# Interface variants of an antibody Fv against a glutathione S-transferase-like protein

The target is a glutathione S-transferase-like protein from Gammaproteobacteria.

Target sequence: MSNLFQNLTTQSVTLYYSPTCGYCYRVLNAIEAMNLKIATENIRFNNEARVELYKGGGKTQVPALRIKDAEGKIHWMYESLDIIEFLETQFTSPTA

Starting Fv, numbered sequentially along each chain: VH: EVTLKESGPALVKPTQTLTLTCTFSGFSLSEDMVEMGWIRQPPGKALEWLANIEWNDEKAYNPSLKNRLTISKDTSKNQVVLTMTNMDPVDTATYYCARWDYDGSAVWGQGTMVTVSS VL: DIQMTQSPSSLSASVGDRVTITCLASEDIDNYLAWYQQKPGKAPKLLIYAADNLESGVPSRFSGSGSGTDYTLTISSLQPEDFATYYCQQYYIAPFTFGGGTKVEIK

The two are predicted to dock like this:
Amino acid sequence: MSNLFQNLTTQSVTLYYSPTCGYCYRVLNAIEAMNLKIATENIRFNNEARVELYKGGGKTQVPALRIKDAEGKIHWMYESLDIIEFLETQFTSPTA
Amino acid sequence: EVTLKESGPALVKPTQTLTLTCTFSGFSLSEDMVEMGWIRQPPGKALEWLANIEWNDEKAYNPSLKNRLTISKDTSKNQVVLTMTNMDPVDTATYYCARWDYDGSAVWGQGTMVTVSS
Amino acid sequence: DIQMTQSPSSLSASVGDRVTITCLASEDIDNYLAWYQQKPGKAPKLLIYAADNLESGVPSRFSGSGSGTDYTLTISSLQPEDFATYYCQQYYIAPFTFGGGTKVEIK
Repeated sequence: MSNLFQNLTTQSVTLYYSPTCGYCYRVLNAIEAMNLKIATENIRFNNEARVELYKGGGKTQVPALRIKDAEGKIHWMYESLDIIEFLETQFTSPTA
Repeated sequence: EVTLKESGPALVKPTQTLTLTCTFSGFSLSEDMVEMGWIRQPPGKALEWLANIEWNDEKAYNPSLKNRLTISKDTSKNQVVLTMTNMDPVDTATYYCARWDYDGSAVWGQGTMVTVSS
Repeated sequence: DIQMTQSPSSLSASVGDRVTITCLASEDIDNYLAWYQQKPGKAPKLLIYAADNLESGVPSRFSGSGSGTDYTLTISSLQPEDFATYYCQQYYIAPFTFGGGTKVEIK
């Protein structure tokens, strides 16, 4: 996955989640631990977000990360651990 | 140890605005990822969901109540507040606040009876 | 909006009977269904969440089953303290609608 998403900012991503989803809380807790400001969409409260998620993957599967690349193209990433690794790689500084 | 208690007027006149407060203890709206909300039950009738608010201030409302509802939270006071405008005798009910955990577990307050009458 | 149709609206049964209450959703709710017990003058008490998960402290005679649109609460051996009204609620998508309730009377 190296270089596919170069020059992303935290403004480029949105986490789609449900408050009744345990795997979603794994991602939310990781975001807080990384001290990141990531936009979120609660699919239980926001039907438009739920419909958008369904169109992307054929199911309302959460957690899901919506990634807008530099050209404006939308990509969806699933699986809580993959999402956490992606956010860590993209938005946390490699420490000395 | 989690407790919720509803408070507000027992009697409201038609057209007035109802303000209900849920005061809670045993958790923090600023540190816990929790969802809270309001449900009502007219005497002898079924439960009706009104509104929910999340820790991150996202909100959902029952669309049948057509913008009569506002839900808000006050983190410093451990409170969730429901405002309902243009009260009518059909809104006479017991009003409950509740808290839901992410696993689906729930805690309810004991409820407060609100009567809407001239 | 997802409509929750609960049946029967009331029933009478004897202590020891097996009681079954059904709840039909107008759309698939993916097991995001709760069952509540409510006694007169009291707040509802959660019995079952996620269709078949028993809440802590709830007697094992209560069980939930079903999927998709069809859900069932079963009381395997009715006890005197089970006199109450029972409600289902979907929490899949707002508005989080309740069933009309089932009043259970003990003979």

All structures and binding outcomes described here are computed predictions, and none has been measured.

## 1. Heavy-chain Asn52 to tryptophan

Tryptophan in place of heavy-chain Asn52 is predicted to hurt binding relative to the starting design, which serves as the template. The asparagine, in CDR-H2, rests against target Phe45. The variant cannot be placed on the target with confidence, so crowding by the large indole is only a possible explanation. The template keeps asparagine.

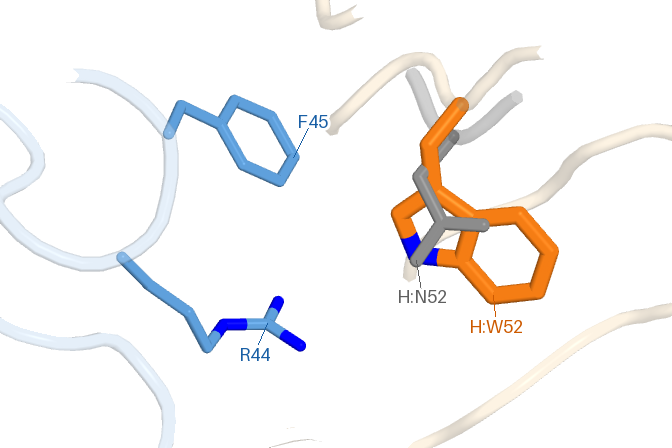
Tryptophan (orange) in place of heavy-chain Asn52 (gray), with target Arg44 and Phe45 (blue). These views use one predicted model apiece and draw its polar contacts as dashes; the description keeps to bonds found in a majority of the models.

## 2. Heavy-chain Glu58 to threonine

With threonine in place of heavy-chain Glu58, the Fv is expected to grip the target about as tightly as the template does. The shorter CDR-H2 side chain still meets target Phe45 but gives up a hydrogen bond to target Thr40, while heavy-chain Tyr102 loses contact with target Gly22. Neither loss appears costly, and glutamate stays.

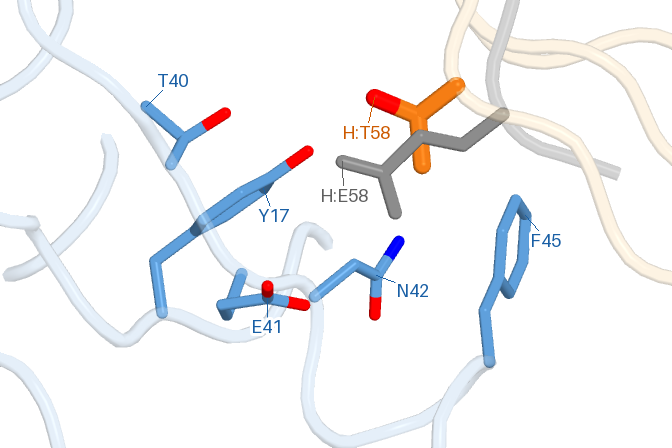
Threonine in place of heavy-chain Glu58, with target Tyr17, Thr40, Glu41, Asn42 and Phe45.

## 3. Light-chain Tyr32 to tryptophan

The Fv with tryptophan in place of light-chain Tyr32 matches the template in predicted binding. Either ring at this CDR-L1 position lies against target Thr20, so the larger one finds no new partner. Heavy-chain Tyr102 again parts from target Gly22. The template is unchanged.

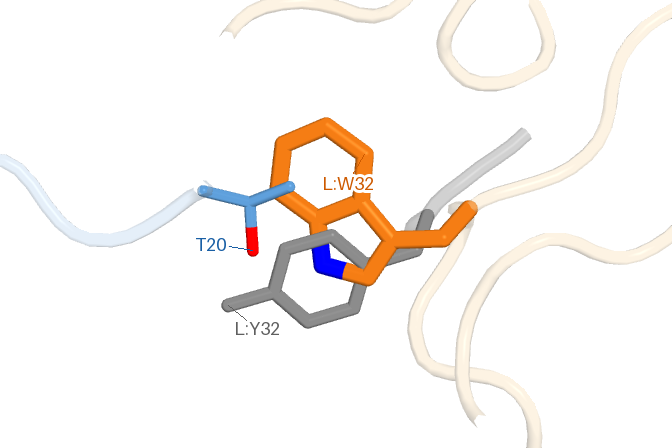
Tryptophan in place of light-chain Tyr32, with target Thr20.

## 4. Light-chain Tyr32 to glutamate

For glutamate in place of light-chain Tyr32, the computed effect on binding is favorable. Ring packing against target Thr20 gives way to a hydrogen bond, suggesting that this small polar residue is better served by an acceptor than by aromatic bulk. Elsewhere, a backbone hydrogen bond forms between light-chain Tyr92 and target Arg50 and may contribute, while heavy-chain Glu54 loses its bond to target Tyr17. The mutation enters the template.

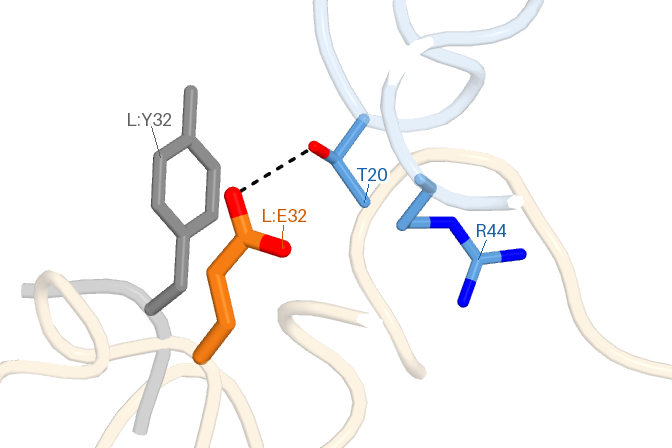
Glutamate in place of light-chain Tyr32, with target Thr20 and Arg44.

## 5. Light-chain Tyr91 to aspartate

With aspartate in place of light-chain Tyr91, binding is expected to stay level with the template. This CDR-L3 residue stops touching target Thr20 but retains its backbone hydrogen bond to target Arg44. That bond evidently does not require the ring, which may explain the tolerance. Tyrosine is retained.

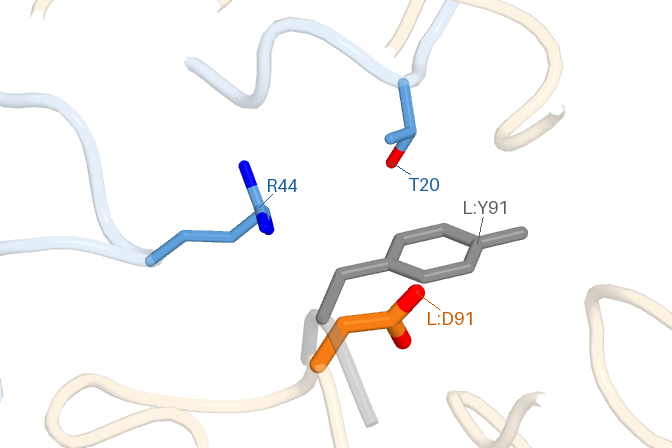
Aspartate in place of light-chain Tyr91, with target Thr20 and Arg44.

## 6. Heavy-chain Met33 to aspartate

Aspartate in place of heavy-chain Met33 weakens modelled binding. The CDR-H1 methionine lies along a target helix at Tyr25, Leu28 and Asn29, whereas aspartate only grazes Tyr25. A short, charged side chain is probably a poor cover for this largely nonpolar surface. Contacts also shift further away: among other changes, light-chain Glu27 gains a salt bridge to target Arg50 and heavy-chain Asn56 loses its hydrogen bond to target Tyr17. The template keeps methionine.

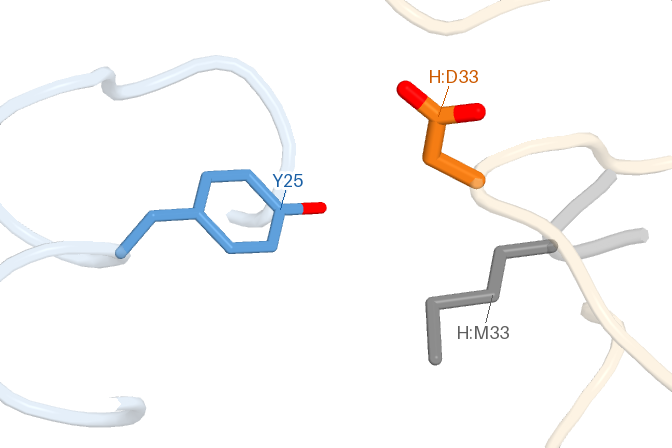
Aspartate in place of heavy-chain Met33, with target Tyr25 and the previous Fv superposed on the new pose.

## 7. Heavy-chain Asp32 to leucine

Once leucine stands in place of heavy-chain Asp32, the Fv is predicted to hold the target more tightly than the template does. The CDR-H1 aspartate has no stable partner on the target, but leucine settles against Tyr25, Leu28 and Asn29 of the target helix. Burial of this surface plausibly accounts for the gain. Heavy-chain Met33 also reaches target Pro19 and Cys24, and light-chain Tyr91 packs against target Arg44, although light-chain Glu32 loses its hydrogen bond to target Thr20. Leucine is carried forward.

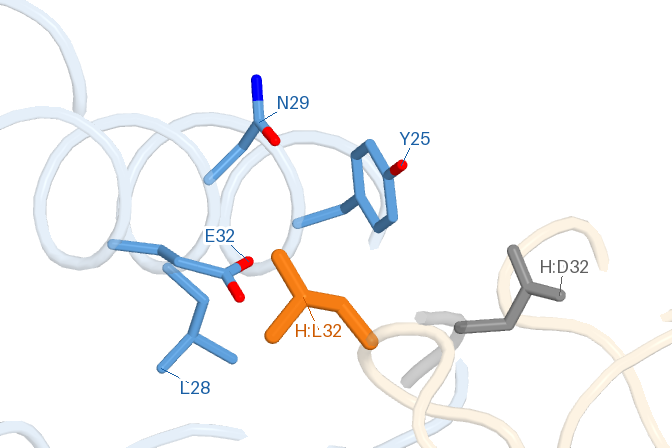
Leucine in place of heavy-chain Asp32, with target Tyr25, Leu28, Asn29 and Glu32 and the previous Fv superposed on the new pose.

## 8. Heavy-chain Met33 to leucine

The variant with leucine in place of heavy-chain Met33 equals the template in computed binding. Leucine preserves the contacts with target Pro19, Tyr25 and Leu28, and exchanges target Cys24 for Tyr17. Read alongside step 6, this suggests that the position needs hydrophobic bulk more than methionine specifically. The template remains as it is.

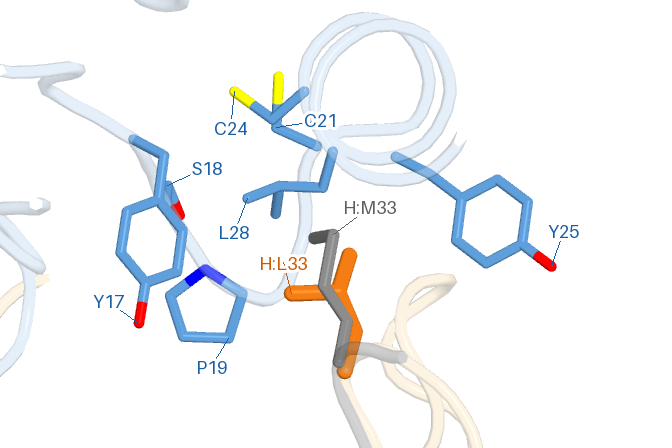
Leucine in place of heavy-chain Met33, with target Tyr17, Ser18, Pro19, Cys21, Cys24, Tyr25 and Leu28.

## 9. Light-chain Tyr92 to asparagine

For asparagine in place of light-chain Tyr92, the predicted effect on binding is neutral. The backbone hydrogen bond between this CDR-L3 position and target Arg50 persists, and a further hydrogen bond replaces the ring's packing against that arginine, apparently an even trade. Light-chain Ile93 also meets target Arg50, while heavy-chain Glu54 leaves target Pro19. The mutation is not adopted.

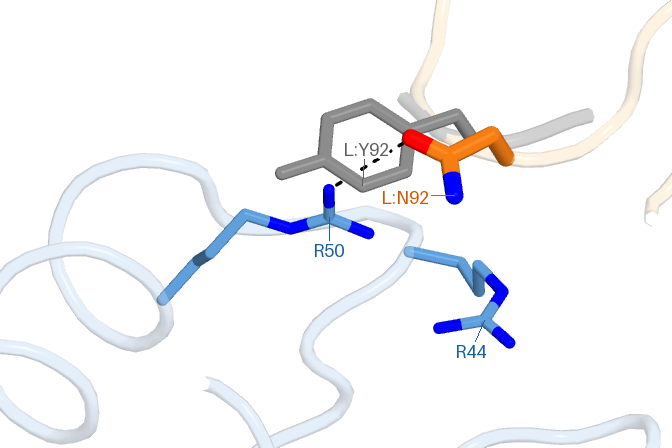
Asparagine in place of light-chain Tyr92, with target Arg44 and Arg50.

## 10. Heavy-chain Ser30 to aspartate

With aspartate in place of heavy-chain Ser30, affinity is expected to remain near that of the template. Neither residue at this CDR-H1 position makes lasting contact with the target, so the added charge has no evident partner. Serine stays.

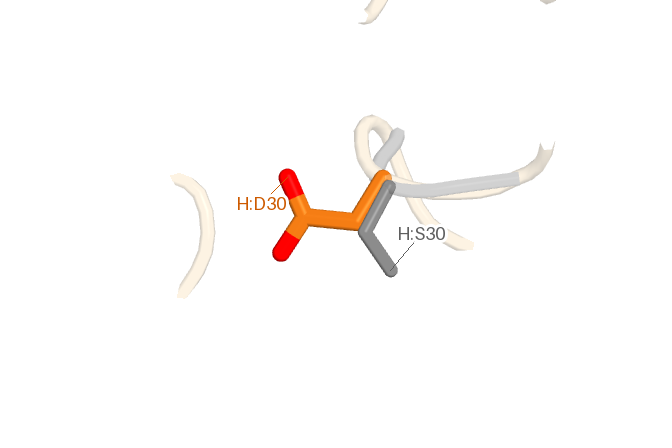
Aspartate in place of heavy-chain Ser30, with no target residue near enough to show.

## 11. Light-chain Tyr92 to glutamate

Glutamate in place of light-chain Tyr92 is predicted to help binding. It still lies against target Arg50, and the backbone hydrogen bond gives way to salt bridges with target Arg44 and Arg50. Since neutral asparagine brings no gain in step 9, charge complementarity is the likely cause. Light-chain Glu32 and Ile93 gain packing against target Arg44 and Arg50, respectively, while light-chain Tyr91 loses its packing against target Arg44 and heavy-chain Glu54 leaves target Pro19. This variant becomes the template.

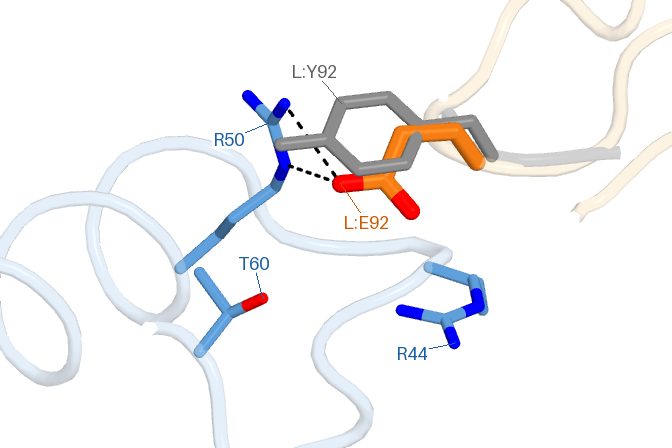
Glutamate in place of light-chain Tyr92, with target Arg44, Arg50 and Thr60.

## 12. Light-chain Asp28 to tyrosine

With tyrosine in place of light-chain Asp28, the modelled grip on the target is about as firm as the template's. The CDR-L1 aspartate only brushes target Arg50, and tyrosine finds no consistent contact. An acid this peripheral seems to add little. The mutation is set aside.

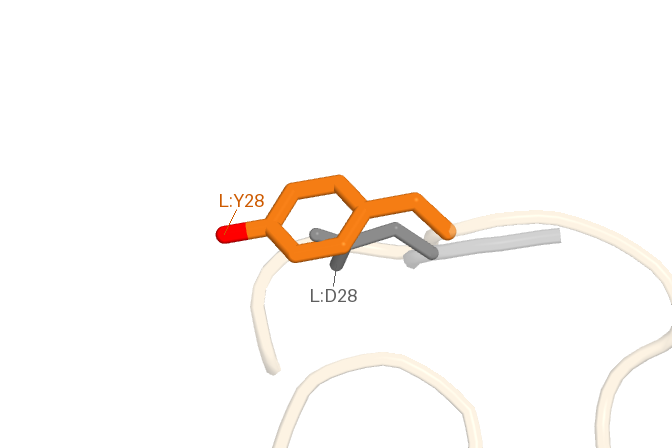
Tyrosine in place of light-chain Asp28, with no target residue near enough to show.

## 13. Heavy-chain Glu54 to leucine

The Fv with leucine in place of heavy-chain Glu54 is predicted to outbind the template. This CDR-H2 position surrenders hydrogen bonds to target Tyr17 and Asn42, keeps its contact with target Phe45 and adds one with target Pro19. Leucine probably suits these nonpolar rings better than a carboxylate, which is costly to remove from water.

The surroundings may also help. Heavy-chain Glu58 now hydrogen-bonds to target Tyr17, and heavy-chain Glu35 recovers the salt bridge to target Arg44 seen in the starting design. Heavy-chain Met33, Glu35 and Asn52 lose packing against target Cys24, Pro19 and Phe45, respectively. Leucine joins the template.

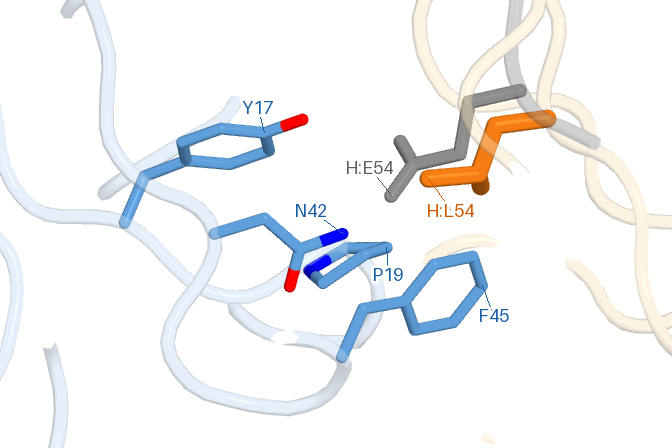
Leucine in place of heavy-chain Glu54, with target Tyr17, Pro19, Asn42 and Phe45.

## 14. Heavy-chain Leu32 to isoleucine

Isoleucine in place of heavy-chain Leu32 is computed to be neutral for binding. It covers the same target Tyr25, Leu28 and Asn29 and extends to target Glu32, while heavy-chain Met33 regains target Cys24. Either aliphatic isomer appears adequate for this helix, and the template keeps leucine.

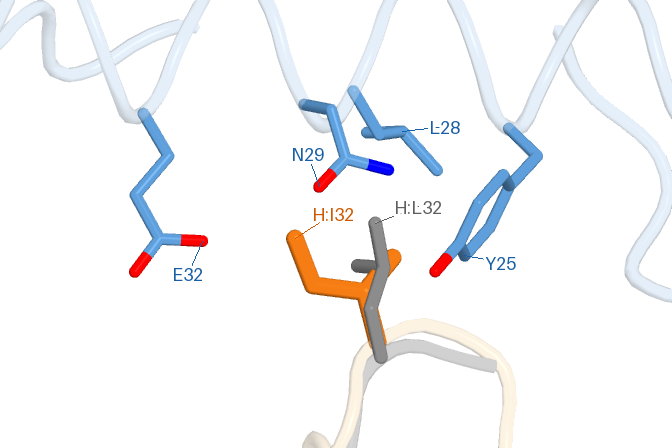
Isoleucine in place of heavy-chain Leu32, with target Tyr25, Leu28, Asn29 and Glu32.

## 15. Heavy-chain Gly104 to proline

With proline in place of heavy-chain Gly104, binding is expected to hold at the template's level. Neither residue engages the target steadily. Proline restricts the backbone far more than glycine, but any stiffening of CDR-H3 brings no apparent benefit. Glycine is retained.

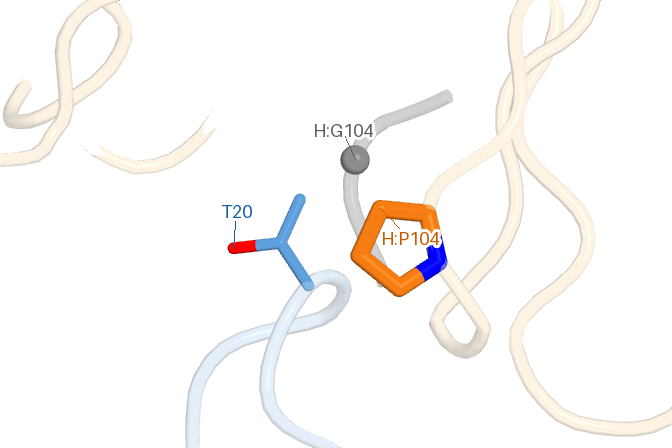
Proline in place of heavy-chain Gly104, with target Thr20.

## 16. Heavy-chain Lys59 to asparagine

Asparagine in place of heavy-chain Lys59 neither helps nor hurts predicted binding. Both residues make only glancing contact with target Phe45 from CDR-H2, which is presumably why the loss of length and positive charge matters little. Lysine stays.

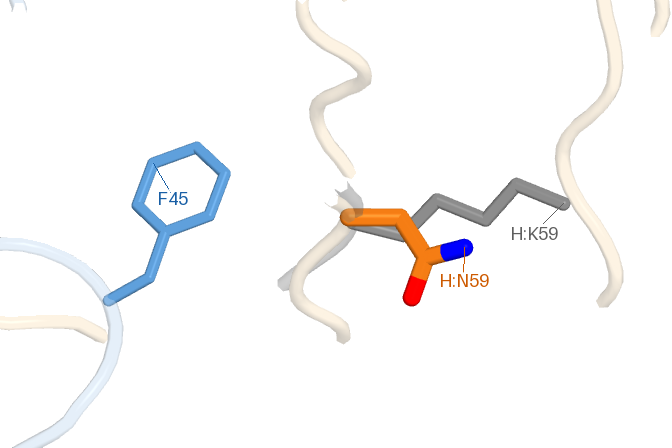
Asparagine in place of heavy-chain Lys59, with target Phe45.

## 17. Heavy-chain Asn52 to serine

With serine in place of heavy-chain Asn52, the Fv is expected to bind about as tightly as the template. The asparagine by now only skims target Phe45, and serine packs against that ring without evident gain. Together with step 1, this suggests room for a small side chain but perhaps not a bulky one, although the two templates differ. Asparagine is kept.

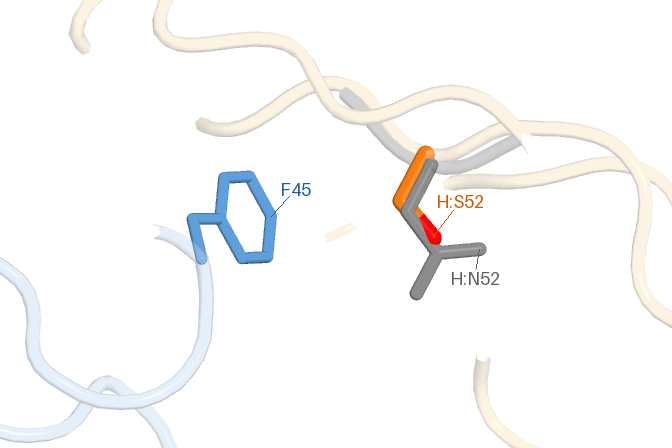
Serine in place of heavy-chain Asn52, with target Phe45.

## The highest-ranked design and the target's preferences

The best design of the series is the template from step 13, which is predicted to bind far better than the starting Fv and has a confidently modelled interface. It carries leucine in place of heavy-chain Asp32 and Glu54, and glutamate in place of light-chain Tyr32 and Tyr92.

Its sequence is: VH: EVTLKESGPALVKPTQTLTLTCTFSGFSLSELMVEMGWIRQPPGKALEWLANILWNDEKAYNPSLKNRLTISKDTSKNQVVLTMTNMDPVDTATYYCARWDYDGSAVWGQGTMVTVSS VL: DIQMTQSPSSLSASVGDRVTITCLASEDIDNELAWYQQKPGKAPKLLIYAADNLESGVPSRFSGSGSGTDYTLTISSLQPEDFATYYCQQYEIAPFTFGGGTKVEIK

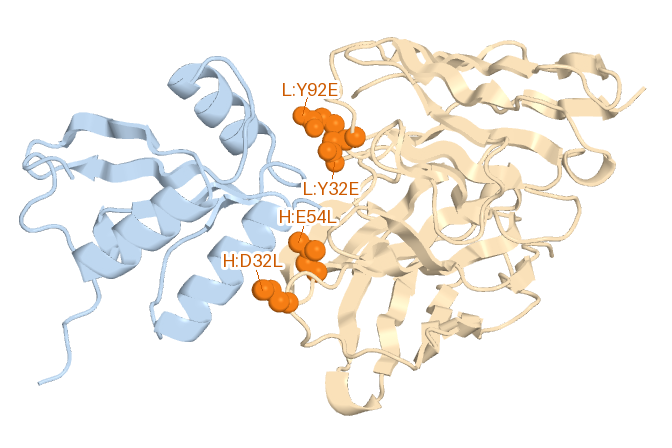
The whole final complex, with the target in pale blue, the Fv in pale orange and the side chains that differ from the start as orange spheres.

On the heavy-chain side, the predictions favor hydrophobic cover for the target helix around Tyr25 and Leu28. Leucine or isoleucine serves at heavy-chain position 32 and methionine or leucine at 33, with heavy-chain Trp55 and Tyr102 also lying against this helix. Beside target Pro19 and Phe45, leucine is preferred to glutamate at heavy-chain position 54, leaving heavy-chain Asn56 and Glu58 to hydrogen-bond with target Tyr17.

Around target Thr20, Arg44 and Arg50, the predictions favor acidic side chains within direct reach of a partner. In the final model, light-chain Glu32 hydrogen-bonds to target Thr20, light-chain Glu92 keeps its salt bridge to target Arg50, and the salt bridge to target Arg44 comes from heavy-chain Glu35. Light-chain Ile93 and Phe96 pack around that same arginine, and light-chain Ala94 bonds to it backbone to backbone, although no step tests these residues.

The predictions argue against aspartate at heavy-chain positions 32 and 33 and, with less structural certainty, against tryptophan at heavy-chain position 52. They show no reward for the mutations at the margins, at heavy-chain positions 30, 59 and 104 or light-chain position 28. What they favor is aliphatic side chains on the target's nonpolar patches and carboxylates at its threonine and arginines.